Student: The target is a DUF3828 domain-containing protein from Flavobacteriales: MKTIKILLALNFIFFFSSAAPKEKKSETNYNTKEITFDKSELAKKWLIKSIENFFKQNEEFPEMSTITTKVYNDYKIDAMNIDMGTDGSLTMQQFNKKWKKKYDVKYAGYDGFLISAQDSGKVIVAKCELLSSKNNVYVFHVIIKDLTYKGTYTRDIKVIESGKSFLIDDVKELN

The starting minibinder is: MSLMIRMVRAALDKERIKGQPTERLERLLGHLDRVLEKMRLSDENREMIRDGMEYIREVLARRAA

Structure prediction before any mutation:
């Protein structure tokens, strides 16, 4: 009994950091905001890791569909396929008509997923700033840099929760 | 190989080009010009695109004769 109390006292610093001993301190406002903020930080970490890993893969065909919603995947494929003349290729007018109710189509980007280049080197996320968090939807202002080829790509990226993970649901190409 | 390069290679299939209307070939040329201007590409991919565009121009020229 005595030695156990001493160990609990030594773990009080650990308890203080983990157990938050006073259930009453800012029970209302702080706790609600802290819980909501935790999900936005998870989304941010997921997004950074997903972007940087996407360009590290040595796969012959990297798959956008693994980190995007199906609706965004279809939208971005249509955007990159404008005026290609293949089956399912749309004109710009047809693309805008199809997608303008779901996406701000002027920011679609037509030249690649996440970056406006077909070859990449070492890609990092230089900035990832939360712009909004509402209803399991998170929007980030993101600066992506290719350190090898000196590209800088400014994107507003919408992330949604999907099961125990996240998916990209929009990428607005600001530059 | 990126998704965009796969789409471009499909669009530059010679049998498909021959079967496309003039209007679609002209829009494809305009798009590929922008790709060459704005996108960083390997020399191999740049040459593939330029060769495809030259073939499209040859098809269009035969139609105009």
């Amino acid at each position: 009994m005595k030695t156990i109390k001493i160990l609990l006292a030594l773990n009080f610093i650990f308890f203080f950091s983990s157990a938050a001993p006073k259930e009453k301190k800012s029970e209302t406002n702080y706790n609600t905001k802290e819980i909501t903020f935790d999900k936005s930080e998870l989304a941010k970490k997921w997004l950074i890791k997903s972007i940087e890993n996407f360009f590290k893969q040595n796969e012959e065909f990297p798959e956008m569909s693994t980190i995007t919603t199906k609706v965004y995947n279809d939208y971005k494929i249509d955007a990159m396929n404008i005026d290609m003349g293949t089956d399912g290729s749309l004109t710009m007018q047809q693309f805008n008509k199809k997608w303008k109710k779901k996406y701000d189509v002027k920011y679609a980007g037509y030249d690649g997923f996440l970056i406006s280049a077909q070859d990449s080197g070492k890609v990092i996320v230089a900035k990832c700033e939360l712009l909004s968090s509402k209803n399991n939807v998170y929007v980030f202002h993101v600066i992506i840099k290719d350190l090898t080829y000196k590209g800088t790509y400014t994107r507003d990226i919408k992330v949604i929760e999907s099961g125990k993970s996240f998916l990209i649901d929009d990428v607005k190409e600001l530059n | 190989m990126s998704l965009m390069i796969r789409m471009v290679r499909a669009a530059l299939d010679k049998e498909r080009i021959k079967g496309q209307p003039t209007e679609r070939l002209e829009r494809l040329l305009g798009h590929l010009d922008r790709v060459l201007e704005k996108m960083r590409l390997s020399d191999e991919n740049r040459e593939m695109i330029r060769d495809g565009m030259e073939y499209i121009r040859e098809v269009l020229a035969r139609r105009a004769a």

Tutor: All structures and outcomes here are computed predictions, untested by experiment.

Student: Does the binder mutant M4H, R24Y, L28I have less predicted affinity than the start?

Tutor: Yes, it has less. Neither it nor the start adopts a reliable pose, so contacts cannot explain these changes in helices 1 and 3.

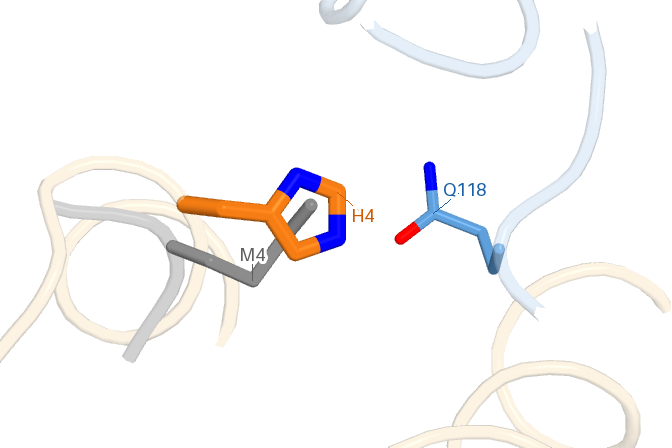
M4H near target Gln118, with the old binder overlaid on the new pose, the old side chain gray, the new orange and the target blue. Throughout, dashed lines are the polar contacts of just the one model drawn; the text goes by what most predictions agree on, which may be fewer bonds.

Student: True or false: R6E, R27L, R40Q changes predicted binding very little.

Tutor: False; it deteriorates. Removing arginines from helix 1, helix 3 and a loop makes the binder less positive, but its placement remains uncertain, and so does the cause.

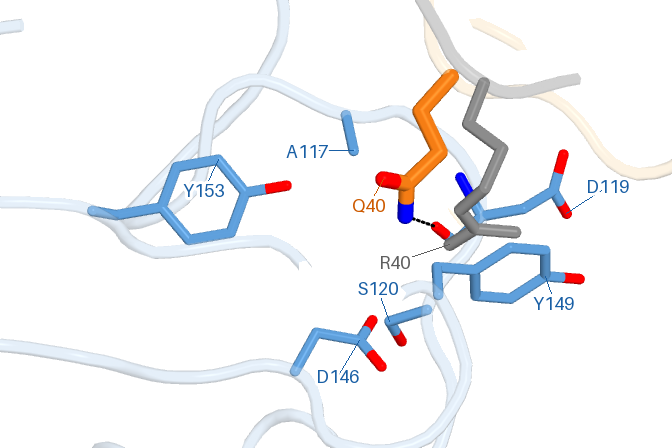
R40Q with target Ala117, Asp119 and Tyr149.

Student: Does S2G, A11E, R34E tighten or loosen the modelled complex?

Tutor: It loosens it. A flexible glycine near the N-terminus and acidic side chains in helices 1 and 3 give no dependable interface to interpret.

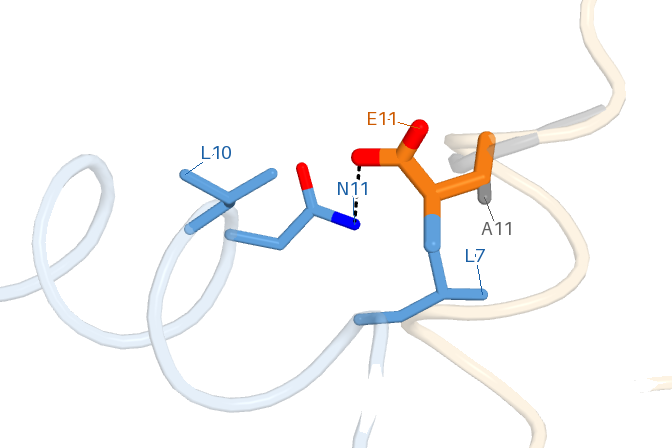
A11E with target Leu7, Leu10 and Asn11, the old binder overlaid on the new pose.

Student: How does I5V, M39H, R40Y affect predicted affinity?

Tutor: Not discernibly. Trimming a helix 1 side chain and putting rings in a loop leaves the docking unresolved, and the start remains the running best.

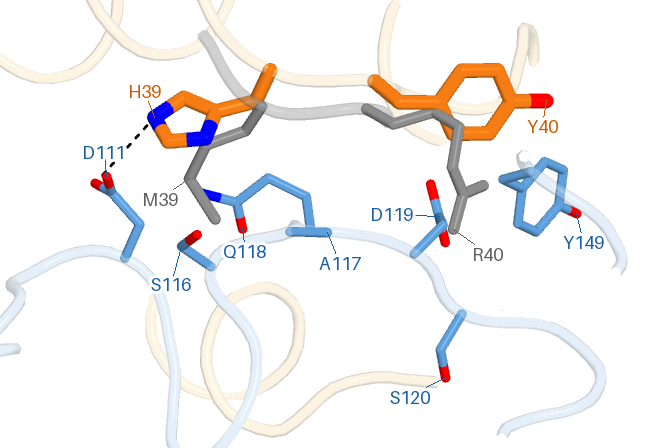
R40Y and M39H with target Ala117, Gln118 and Tyr149.

Student: Is L3V, M7K, R34H expected to retain less affinity?

Tutor: Yes. Helix 1 trades hydrophobic bulk for a charge, while helix 3 loses an arginine. Without a settled pose, the reason stays open.

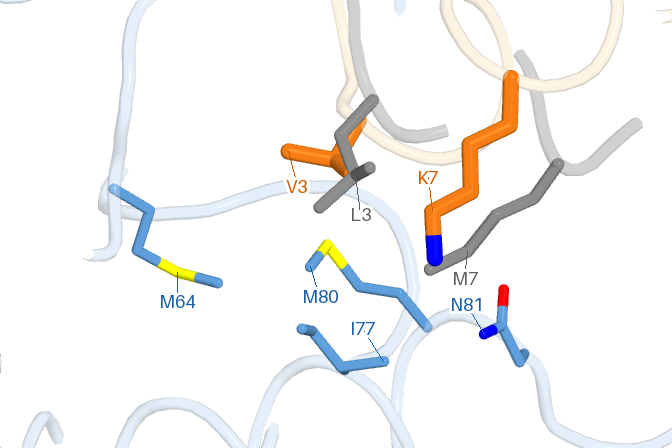
M7K and L3V with target Met64, Ile77, Met80 and Asn81.

Student: True or false: M4I, V8I, R9P hardly alters computed binding.

Tutor: False; it weakens. All three lie in helix 1, which proline may distort, though there are no trustworthy contacts to check.

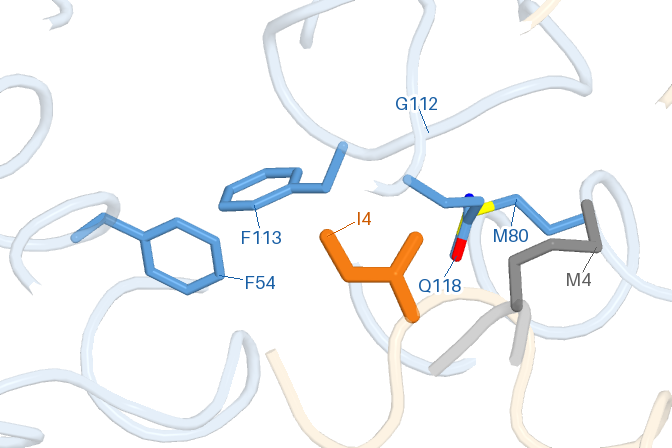
M4I with target Phe54, Met80 and Phe113, the old binder overlaid on the new pose.

Student: Does R34T alone tighten or loosen the modelled complex?

Tutor: It loosens it. Threonine removes a charge from helix 3 and suits helices less than arginine does, but the binder's position is again too uncertain to show what matters.

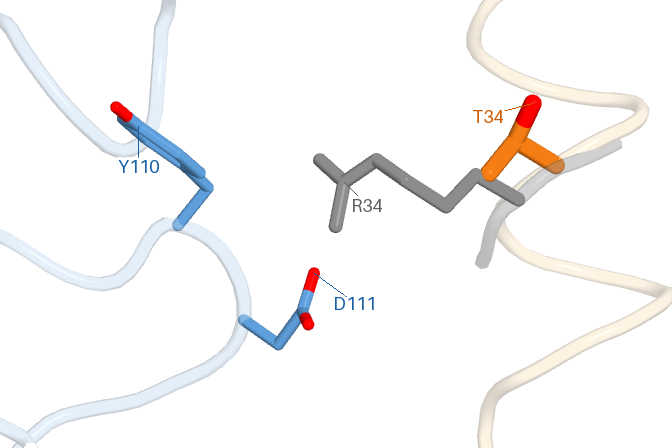
R34T with target Tyr110 and Asp111.

Student: What does M7I do to affinity?

Tutor: Predicted affinity rises greatly, making this the running best. The binder now has a defined pose, with Ile7 in helix 1 resting against target Met80, Asn81 and Met84. Both side chains are hydrophobic, so the gain probably reflects shape: branched, less flexible isoleucine may fit this patch better than methionine.

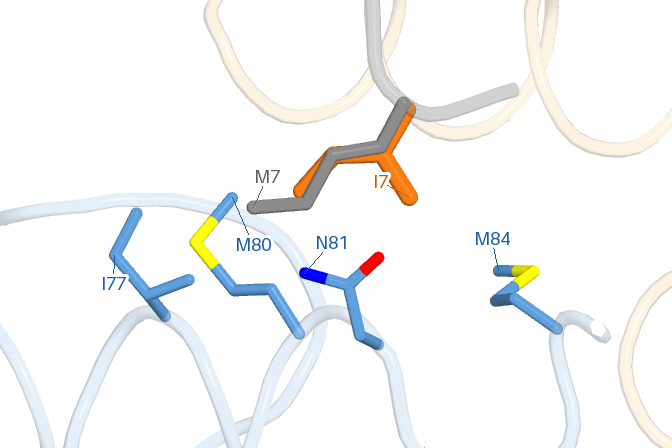
M7I with target Ile77, Met80, Asn81 and Met84.

Student: Added to that, does A11L, R34N, L41Y leave less predicted affinity?

Tutor: Yes, far less, and the pose becomes unreliable. Previously, Ala11 in helix 1 lay against target Met84, Arg34 paired with target Asp111, and loop residue Leu41 touched target Gln118. Leucine might crowd position 11, but no substitution is isolated here.

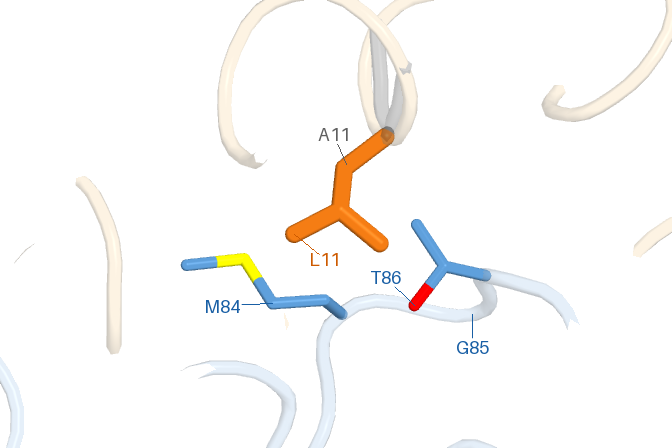
A11L with target Met84, Gly85 and Thr86, the mutant overlaid on the earlier pose.

Student: True or false: M4L, Q20N, H31R changes predicted binding very little.

Tutor: False; it improves greatly, and all three carry forward. In helix 3, His31 simply leaned on target Met84. Arg31 keeps that contact, adds target Asp83, hydrogen-bonds to the target backbone at Ile82 and Tyr110, and forms a salt bridge with target Asp111. Its long, charged side chain can serve several oxygens at once, a plausible source of the gain, although the substitutions come together.

Leu4 keeps its contact with target Asp111 but loses target Met80, and loop residue Asn20 preserves a hydrogen bond to the target's Gly85 backbone. Elsewhere, binder Val8, Arg24 and Arg27 gain contacts, while binder Arg34 loses its salt bridge and Arg40 releases target Ala117 and Gln118.

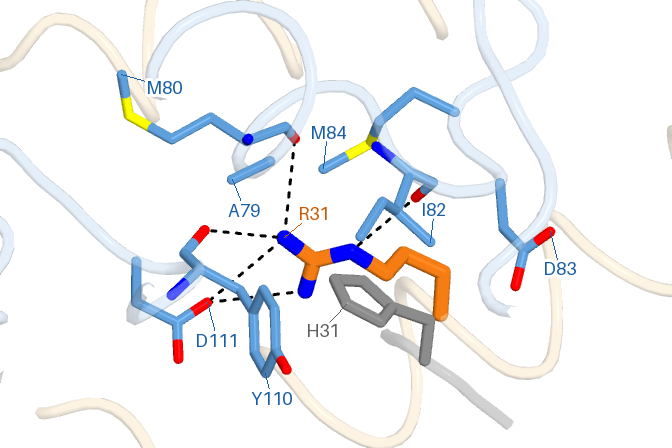
H31R with target Ile82, Asp83, Met84, Tyr110 and Asp111.

Student: Does A10N, A11N, L32M tighten or loosen the modelled complex?

Tutor: It loosens it. In helix 1, Asn10 still only grazes target Thr86, and Asn11 adds hydrogen bonds to the target backbone at Gly85 and Thr86. Met32 in helix 3 meets target Met84 more fully. However, binder Ile7, Val8 and Arg16 lose target Met80, Met84 and Asp87 respectively, which may outweigh the additions.

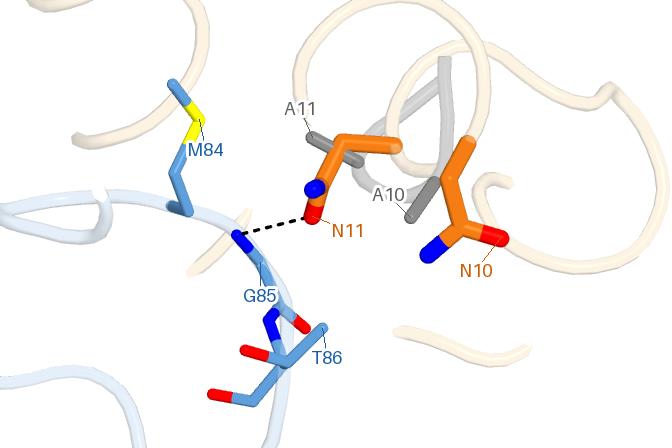
A11N and A10N with target Met84, Gly85 and Thr86.

Student: What is the effect of A10E?

Tutor: Predicted affinity is about the same, so it is not kept. Glu10 touches target Thr86 more than alanine does, but sits near the negative target Asp87. Packing and repulsion may cancel.

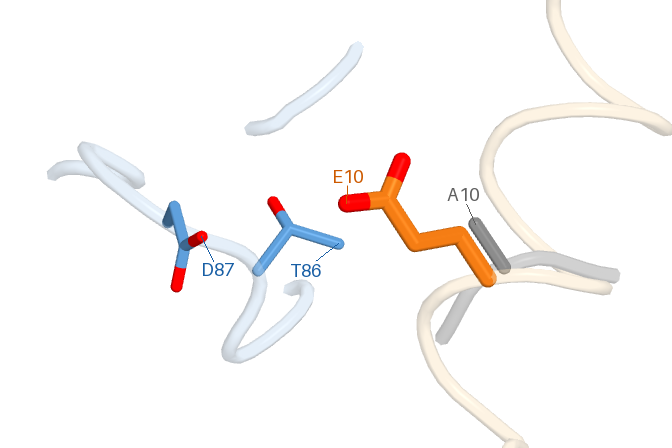
A10E with target Thr86 and Asp87.

Student: Does L3F, R16P, R40Y retain less computed affinity than the running best?

Tutor: Yes, far less. Phe3 extends leucine's contacts with target Met64 and Met80 to target Phe54 and Glu63, and Tyr40 still meets target Tyr149. But Pro16 in helix 2 gives up arginine's packing against target Thr86 and its salt bridge with target Asp87. That loss, or backbone strain from proline, could be responsible.

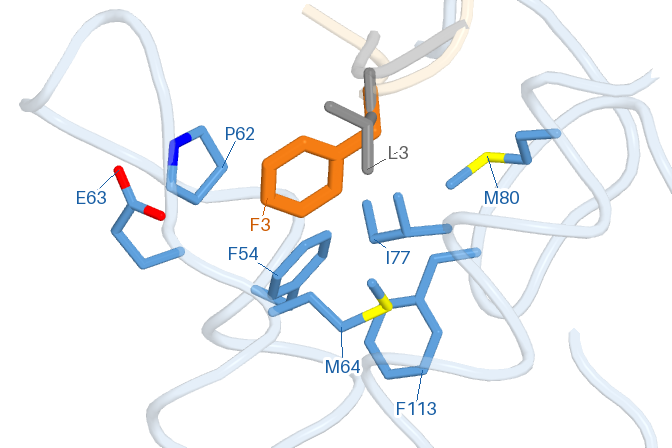
L3F with target Phe54, Glu63, Met64 and Met80.

Student: True or false: I7L, L28V, R31Y makes little difference to predicted binding.

Tutor: False; it deteriorates sharply, leaving no credible pose. All three original side chains touch target Met84. Leucine branches differently, valine is shorter, and tyrosine cannot supply arginine's salt bridge, so several supports probably go together.

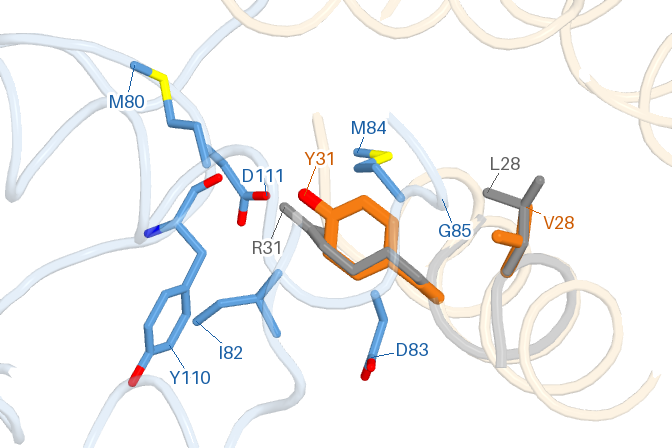
R31Y and L28V with target Asp83, Met84 and Asp111, the mutant overlaid on the earlier pose.

Student: Does R9K, K38N, E54D tighten or loosen the modelled complex?

Tutor: It tightens it, giving a new running best. Positions 9 in helix 1 and 54 in helix 4 make no lasting contact before or after. Asn38 in helix 3 just brushes target Asp111 and Ser116, where lysine has no steady partner, so direct contacts explain little. The effect may be indirect: binder Arg40 now pairs its backbone with those of target Ser116 and Gln118 and rests on target Ala117, although binder Leu41 loses its contact.

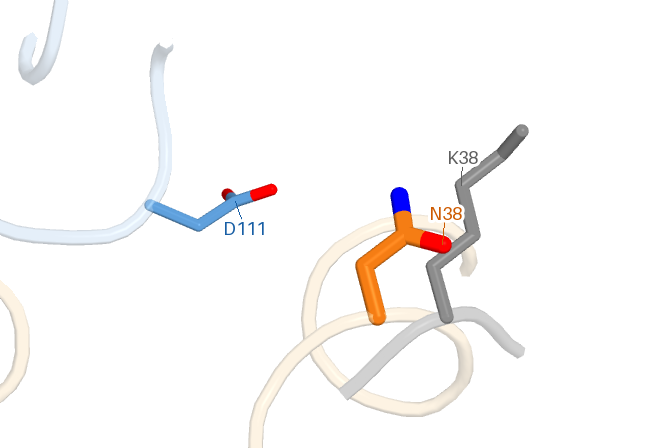
K38N with target Asp111.

Student: How does I7M, R31K, R34H affect affinity?

Tutor: Predicted affinity decreases. Met7 exchanges target Met84 for Ile77. Lys31 stays positive, yet loses the salt bridge with target Asp111 and the bond to the target's Tyr110 backbone. His34 trades a salt bridge with target Asp83 for a hydrogen bond to target Asp111, and binder Arg16 loses its ion pair too. Charge alone may not suffice at position 31.

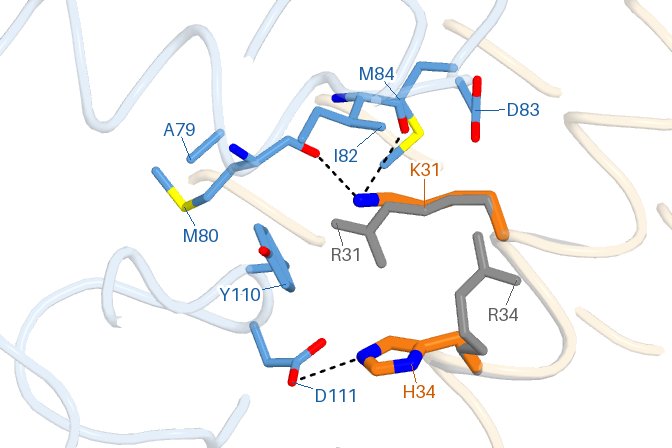
R31K and R34H with target Asp83, Tyr110 and Asp111.

Student: Is M1F, L32F, N45K expected to retain less affinity?

Tutor: Yes, much less. Phe1 loses the terminal methionine's faint contacts, while Phe32 presses on target Met84, which leucine only skims. In helix 4, Lys45 swaps a hydrogen bond to target Gln118 for a salt bridge with target Asp119. Despite some new contacts nearby, binder Val8 loses target Met84 and Arg40 loses its backbone bond to target Ser116, suggesting a disturbed fit.

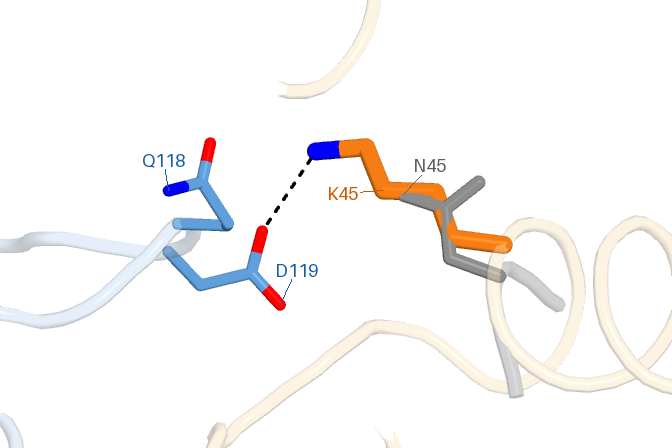
N45K with target Gln118 and Asp119.

Student: Which design is best overall?

Tutor: The one carrying M4L, M7I, R9K, Q20N, H31R, K38N and E54D, predicted to bind far better than the start: MSLLIRIVKAALDKERIKGNPTERLERLLGRLDRVLENMRLSDENREMIRDGMDYIREVLARRAA

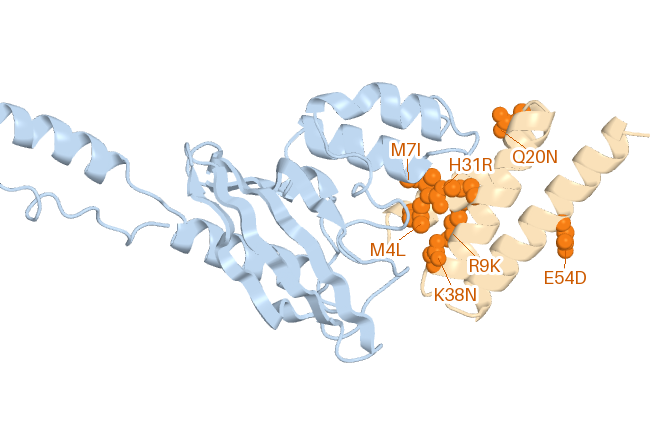
The final complex, with the target pale blue, the binder pale orange and the substituted side chains as orange spheres.

Student: What does this target want from a binder?

Tutor: The predictions favor aliphatic side chains around target Met80 and Met84, supplied by binder Leu3, Leu4, Ile7, Val8, Ala11 and Leu28. Only Ile7 has its benefit shown in isolation.

They also favor arginines facing the surrounding acids. Binder Arg31 reaches target Asp111 and nearby backbone oxygens, while binder Arg6, Arg16 and Arg34 pair with target Glu63, Asp87 and Asp83 respectively. The target loop from Ser116 to Asp119 takes backbone hydrogen bonds and a salt bridge from binder Arg40, with the binder's small polar Ser2, Ser42 and Asn45 holding target Gln118.

The predictions disfavor mutants with prolines in helices, replacements for Ile7 or Arg31, or larger side chains at binder positions 11 and 32, though that evidence comes from combined substitutions. A new contact seems worth little when it displaces the packing already around target Met84.